# Substitutions in a nanobody against a response regulator

The target is a response regulator from Alphaproteobacteria, possibly a single domain of it.

Target sequence: MARVLVVEDEFVIALNASMLLEDEGMLVDTAYDGAEALEMIVSNPPSLIVTDYMMPVMDGLELITALRRQGWRGPIILATAISEDRLPSNYKGGHDAYISKPYMAGDFVSLVKELLARAGQ

Starting nanobody, numbered sequentially along the chain: QVQLQESGGGLVQPGGSLRLSCAASGRLPNVIFVSWFRQAPGKEREFVATALWKSGKTFYADSVQGRFTVSRDNAKNTVYLQMNSLKPEDTAVYYCAIGSRDDYGDREYYWGQGTQVTVSS

The predicted pose of the binder on its target:
């Protein structure tokens, strides 16, 4: 059973994302900022991470950068209202997929399943 | 089989205060969060407030920020919603909800039966 970490500072958005993935048979953990997410990844590594960009304390780009520097190699989806071409120029990439918010439930679930299938190879 | 029971609702004048309680019957291992939602007549159920169990972090809807406070008494397994400076638009049935994990790691969601809050001059 795949384990997904949802990193999102808005509770209802995190809850809705979690419920969509749980309905598909996934185990879902939730972190509400990037620092919490890092702690959770160390103690229970997920199969996939979905992270927002704009979060207090540690934003999603900082989280992605920290994970890649620490050698975590799983798939990462960046989910944000900020268009991909407007991400800061100093961000070196590191996400495997991007989805703009607000997203359609079917698109979100399909993207997560696609990346999980690729990683399971 | 866990049941949630809200109490503390009633009729109050604008500017008044109420304190809602949510008590669980039965054992709830691995609680993740406790939330309050409300539903006004003719409207969709909406988020009010949440307390995360482990960290104690709280979240509030913009419409209640600064007026409502969610808290818990771990010794009594009871969650409270303190509602101050009540307005007519706060009139609704208030529901508590609990997210927890079962023995297999799946998230389980529990809802109470609701308690009526009426704010009227």
């Amino acid at each position: 059973m795949a384990r997904v970490l949802v990193v999102e500072d808005e509770f209802v958005i995190a809850l809705n994302a979690s419920m969509l993935l749980e309905d598909e048979g996934m185990l879902v953990d939730t972190a509400y900022d990037g620092a919490e997410a890092l702690e959770m990844i160390v103690s229970n590594p997920p199969s996939l991470i979905v992270t927002d960009y704009m979060m207090p304390v540690m934003d999603g780009l900082e989280l992605i950068t920290a994970l890649r520097r620490q050698g975590w190699r799983g798939p990462i989806i960046l989910a944000t209202a900020i268009s991909e071409d407007r991400l800061p120029s100093n961000y070196k990439g590191g996400h495997d997929a991007y989805i703009s918010k607000p997203y359609m439930a079917g698109d979100f679930v399909s993207l997560v399943k696609e990346l999980l299938a690729r990683a399971g190879q | 089989q866990v049941q949630l029971q809200e109490s503390g609702g009633g009729l109050v004048q604008p500017g008044g205060s109420l304190r809602l309680s949510c008590a669980a019957s039965g054992r709830l291992p691995n609680v993740i969060f406790v939330s309050w939602f409300r539903q006004a007549p003719g409207k969709e159920r909406e988020f009010v407030a949440t307390a995360l169990w482990k960290s104690g972090k709280t979240f509030y809807a913009d419409s209640v920020q600064g007026r409502f406070t969610v808290s818990r008494d771990n010794a009594k397994n009871t969650v409270y919603l303190q509602m101050n400076s009540l307005k007519p638009e706060d009139t609704a049935v208030y529901y508590c909800a609990i997210g927890s994990r079962d023995d297999y790691g799946d998230r389980e969601y529990y809802w109470g039966q609701g308690t009526q809050v009426t704010v009227s001059s």

Every structure here is computed, and every effect on binding comes from a calculated interface score rather than an experiment.

## Round 1: Leu52Ile

With the starting design as the reference, what does Leu52Ile in the binder's CDR2 do?

Prediction: Predicted binding is improved. Leu52 lies against target Tyr32, while isoleucine keeps that contact and also reaches target Phe11. Branching closer to the backbone may fit this aromatic pair better. Binder Lys57 also gains a salt bridge to target Glu36, which could contribute. This variant becomes the reference.

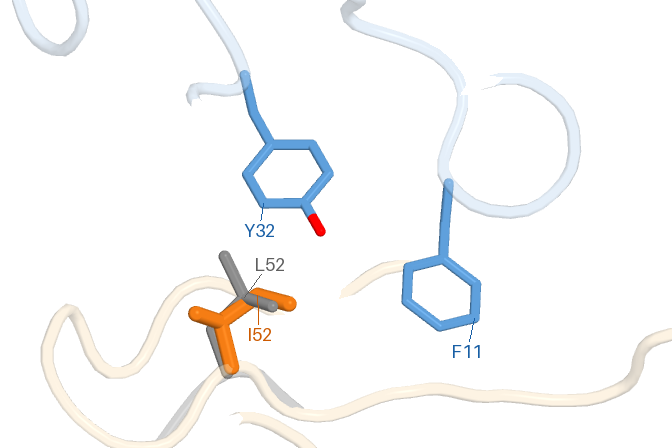
Leu52Ile with target Phe11 and Tyr32, showing the old side chain in gray, the new one in orange and target residues in blue. In every panel, a dashed line is a polar contact in that particular model; the discussion ignores those that don't recur across predictions.

## Round 2: Ser35Asp and Arg101Leu

How does the binder fare with Ser35Asp in CDR1 and Arg101Leu in CDR3?

Prediction: It is far inferior by the score. In the reference, Ser35 grazes target Phe11, while Arg101 forms a salt bridge with target Asp29 and a hydrogen bond to the Val28 backbone. The variant cannot be placed reliably, so its contacts are unknown. Leucine's side chain can make neither polar link, and aspartate brings charge near a nonpolar ring, so either could be responsible.

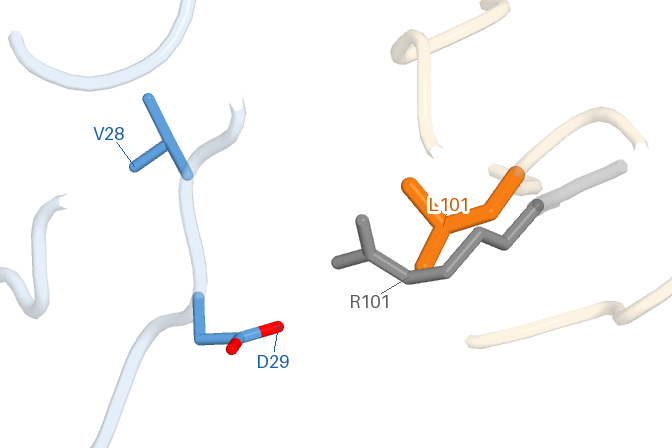
Arg101Leu overlaid on the reference pose, with target Val28 and Asp29.

## Round 3: Phe33Tyr and Asp106Asn

What follows from pairing Phe33Tyr in CDR1 with Asp106Asn in CDR3?

Prediction: Predicted binding is greatly reduced, and no dependable complex emerges. Binder Phe33 normally nestles against target Phe11 and Leu15, where an added hydroxyl may be hard to bury. Binder Asp106 only brushes target Met1 and Leu27, but the effect of removing its charge cannot be separated out.

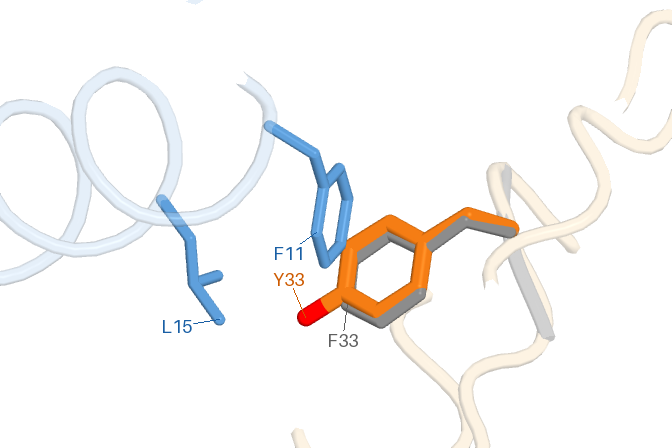
Phe33Tyr overlaid on the reference pose, with target Phe11 and Leu15.

## Round 4: Phe33Ser and Arg107Lys

What happens when Phe33Ser accompanies Arg107Lys in CDR3?

Prediction: By the score, this pair is much inferior. In the reference, Arg107 rests against target Glu22, forms a salt bridge with it, and hydrogen-bonds to target Thr30 and the Val28 backbone. Lysine keeps the charge but lacks arginine's broad array of donors, while serine gives up the ring facing target Phe11 and Leu15. Both losses are plausible causes, though the variant's placement is uncertain.

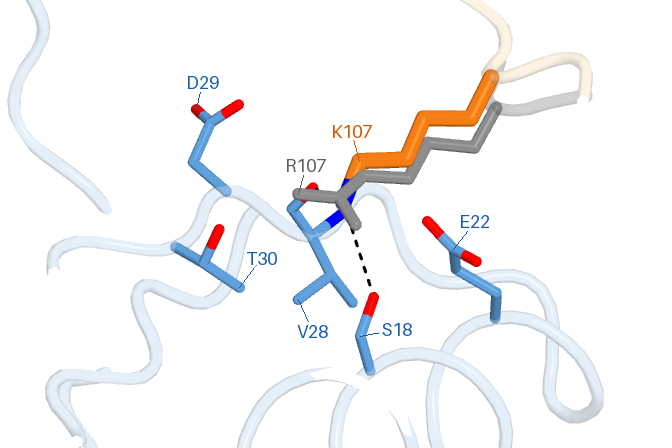
Arg107Lys with target Ser18, Glu22, Val28, Asp29 and Thr30.

## Round 5: Ile52Tyr and Arg107Lys

How does Ile52Tyr together with Arg107Lys compare with the reference?

Prediction: Predicted binding is sharply reduced, with no trustworthy arrangement of the chains. Tyrosine may be too bulky for isoleucine's place beside target Phe11 and Tyr32, or lysine may weaken the polar network around target Glu22. Arg107Lys has not been tested alone, so its share is unclear.

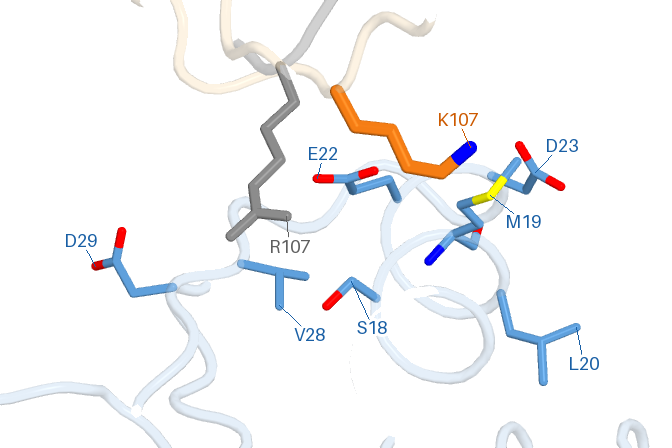
Arg107Lys overlaid on the reference pose, with target Ser18, Met19, Leu20, Glu22, Asp23, Val28 and Asp29.

## Round 6: Tyr109His

What is the effect of Tyr109His in CDR3?

Prediction: This substitution alone leaves predicted binding greatly reduced. Binder Tyr109 lies across Leu15 and Met19 of the target helix and hydrogen-bonds to Glu22. The new contacts are unresolved, but the smaller, more polar histidine probably cannot both cover that hydrophobic surface and reach the carboxylate.

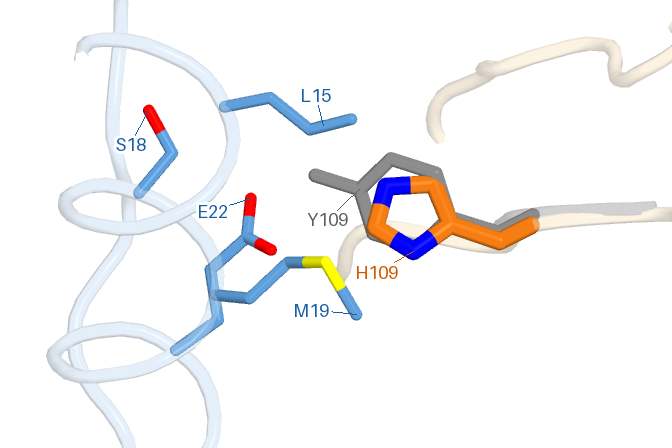
Tyr109His overlaid on the reference pose, with target Leu15, Ser18, Met19 and Glu22.

## Round 7: Thr50Leu and Phe59Val

What do Thr50Leu and Phe59Val, both in CDR2, do together?

Prediction: The result is far inferior by the score and has no reliable bound geometry. Both original residues contact target Phe11, and Phe59 also meets target Tyr32. Leucine might crowd the space that threonine fills, while valine might leave a gap between the aromatic rings.

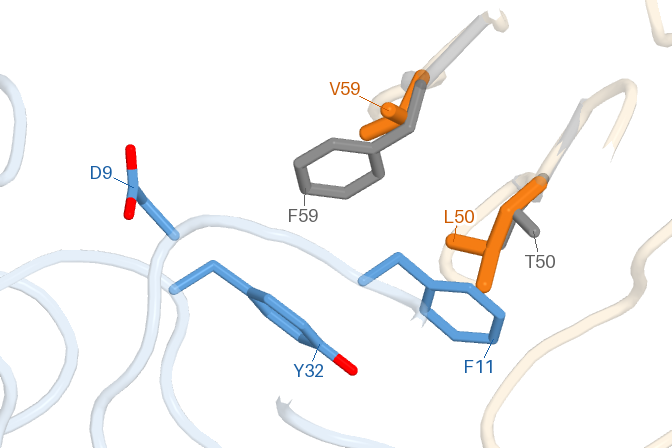
Phe59Val and Thr50Leu overlaid on the reference pose, with target Asp9, Phe11 and Tyr32.

## Round 8: Ser35Thr and Phe59Met

How does the binder respond to Ser35Thr with Phe59Met?

Prediction: Its predicted binding is strongly reduced, and its position on the target is uncertain. Methionine is hydrophobic but offers no flat ring to target Phe11 and Tyr32. Threonine's extra methyl group near Phe11 could also interfere.

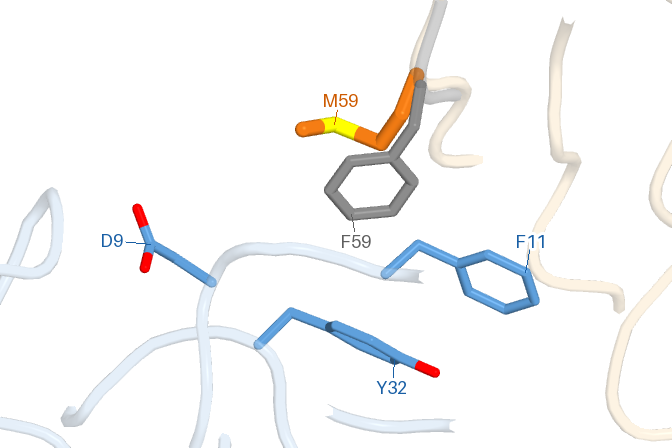
Phe59Met overlaid on the reference pose, with target Asp9, Phe11 and Tyr32.

## Round 9: Phe33Leu

What does Phe33Leu do on its own?

Prediction: The variant is much inferior by the score, and no convincing complex is found. Leucine preserves nonpolar character, so hydrophobicity alone appears insufficient here. Target Phe11 and Leu15 seem to favor the size and flat shape of a phenyl ring.

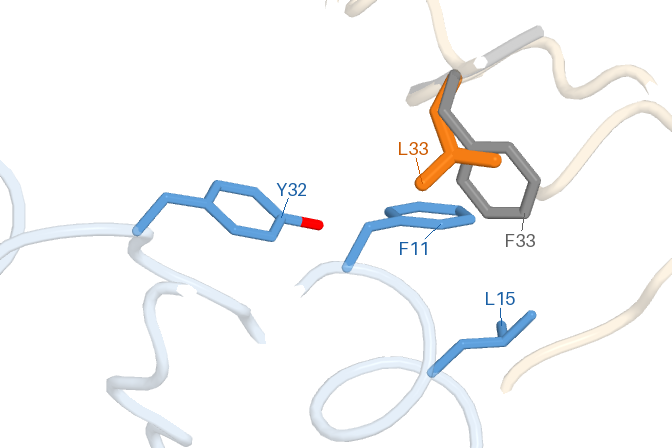
Phe33Leu overlaid on the reference pose, with target Phe11, Leu15 and Tyr32.

## Round 10: Arg107Leu

Where does Arg107Leu stand relative to the reference?

Prediction: Predicted binding is heavily reduced. The new contacts cannot be assigned, but leucine's side chain can reproduce neither arginine's salt bridge to target Glu22 nor its hydrogen bonds to Val28 and Thr30. This single substitution suggests that the polar network helps anchor CDR3.

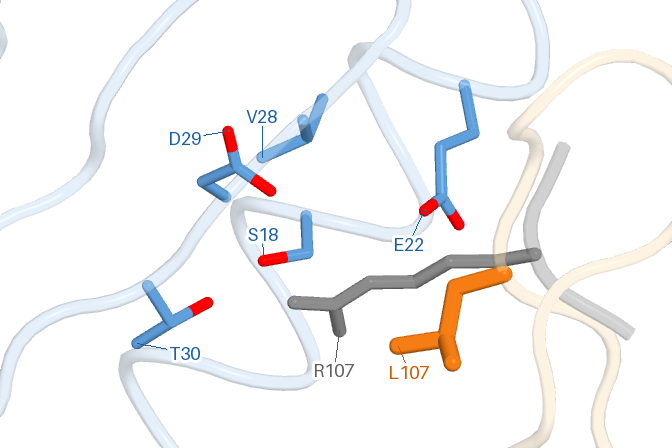
Arg107Leu overlaid on the reference pose, with target Ser18, Glu22, Val28, Asp29 and Thr30.

## Round 11: Asp106His and Glu108Tyr

What comes of combining Asp106His and Glu108Tyr in CDR3?

Prediction: Predicted binding is greatly improved. Whereas Asp106 only skims target Met1 and Leu27, His106 settles against Leu27, and a ring plausibly suits this nonpolar strand residue better than a carboxylate does. Binder position 108 has no lasting target contact before or after.

Removing two negative charges may also ease the approach to an acidic target, but neither substitution can be credited alone. The salt bridge from binder Lys57 to target Glu36 disappears, suggesting that it is dispensable. This variant, which retains Ile52, becomes the reference.

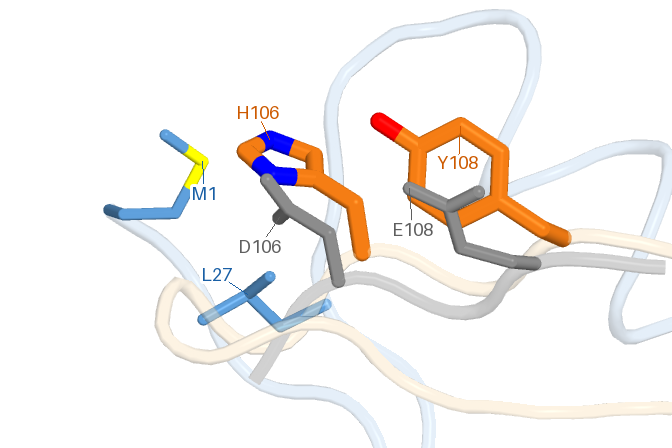
Asp106His and Glu108Tyr with target Met1 and Leu27.

## Round 12: Pro29Phe

How does Pro29Phe in CDR1 affect the new reference?

Prediction: Predicted binding is essentially unchanged. Neither proline nor phenylalanine consistently touches the target, which probably explains why such different side chains perform alike. The substitution is not carried forward.

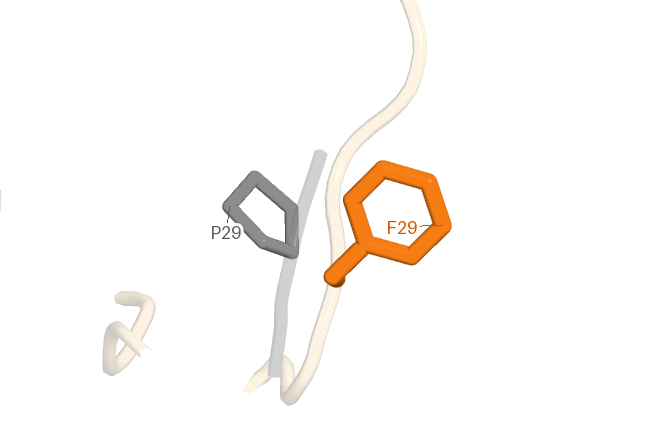
Pro29Phe, with no target residue near enough to be drawn.

## Round 13: Ser35Glu and Phe59Pro

What results from Ser35Glu alongside Phe59Pro?

Prediction: By the score, the pair is far inferior, and the binder has no well-defined placement. Glutamate introduces length and charge where serine lightly meets target Phe11. Proline removes the aromatic partner of target Phe11 and Tyr32 and may distort the binder's backbone. Either could account for the drop.

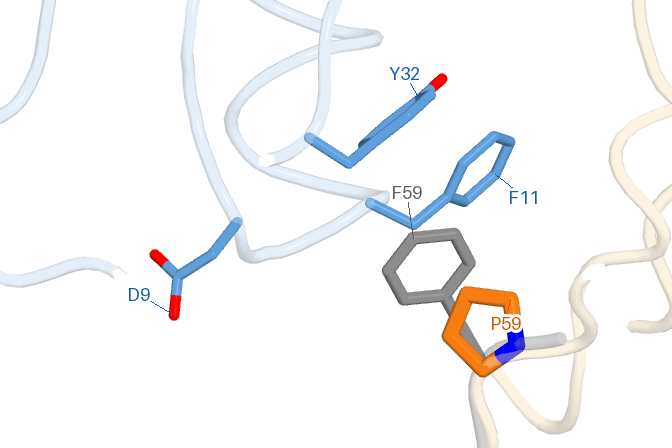
Phe59Pro overlaid on the reference pose, with target Asp9, Phe11 and Tyr32.

## Round 14: Arg101Tyr and Gly105Pro

What if CDR3 takes Arg101Tyr and Gly105Pro?

Prediction: Predicted binding is severely reduced, leaving no reliable contacts to inspect. Tyrosine cannot replace arginine's salt bridge to target Asp29 and may lose the hydrogen bond to Val28. Binder Gly105 makes only glancing contact with target Leu27, but proline could restrict the shape of the loop.

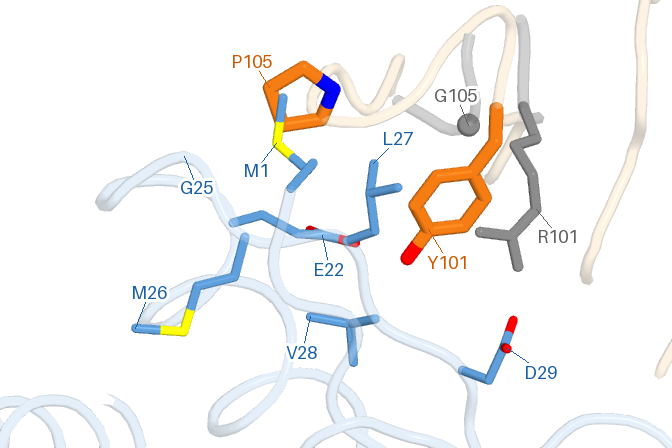
Arg101Tyr and Gly105Pro overlaid on the reference pose, with target Met1, Glu22, Gly25, Met26, Leu27, Val28 and Asp29.

## Round 15: Phe33Thr

How does the binder perform with Phe33Thr?

Prediction: It is much inferior by the score, so the reference stands. The bound arrangement is uncertain, but small, polar threonine probably leaves target Phe11 and Leu15 poorly covered. This agrees with the preference for phenylalanine seen with Phe33Leu.

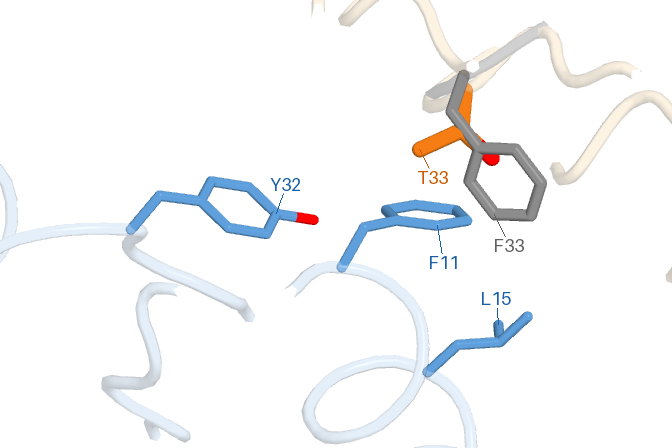
Phe33Thr overlaid on the reference pose, with target Phe11, Leu15 and Tyr32.

## The final design and what the target favors

The best design comes from round 11 and carries Leu52Ile, Asp106His and Glu108Tyr. It is far superior to the start by the score, and its interface is modelled with moderate confidence.

Final sequence: QVQLQESGGGLVQPGGSLRLSCAASGRLPNVIFVSWFRQAPGKEREFVATAIWKSGKTFYADSVQGRFTVSRDNAKNTVYLQMNSLKPEDTAVYYCAIGSRDDYGHRYYYWGQGTQVTVSS

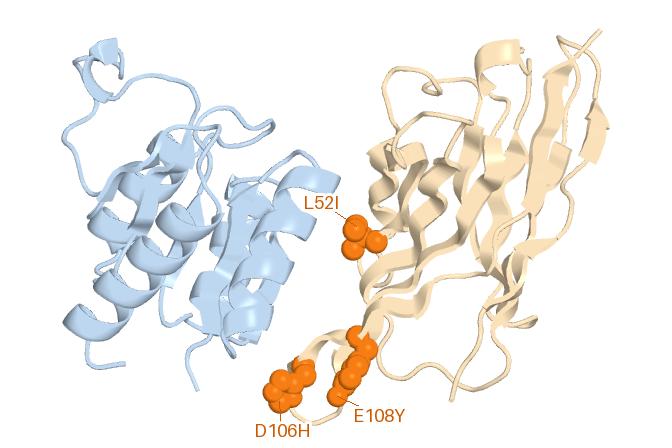
The final complex, with the target in pale blue, the binder in pale orange and side chains that differ from the start as orange spheres.

The predictions favor a closely fitted, largely nonpolar cradle around target Phe11, formed by binder Phe33, Phe47, Thr50, Ile52 and Phe59 and extending to target Val12, Leu15 and Tyr32. Single substitutions support phenylalanine at 33 and isoleucine over leucine at 52. Evidence for Thr50 and Phe59 comes only from pairs, and framework Phe47 is untested.

Along the target helix, the predictions favor binder Tyr109, which combines hydrophobic packing with a hydrogen bond. Target Glu22, Asp29 and Asp33 are met by the positive side chains of binder Arg107, Arg101 and Lys57, respectively, with the clearest support for Arg107. Binder His106, beside target Leu27, and Tyr108 are jointly preferred to the original acidic pair.

The predictions argue against replacing Phe33 or Tyr109 with smaller side chains, or Arg107 with a nonpolar one. Less directly, they discourage removing Phe59 or Arg101 and enlarging Ser35.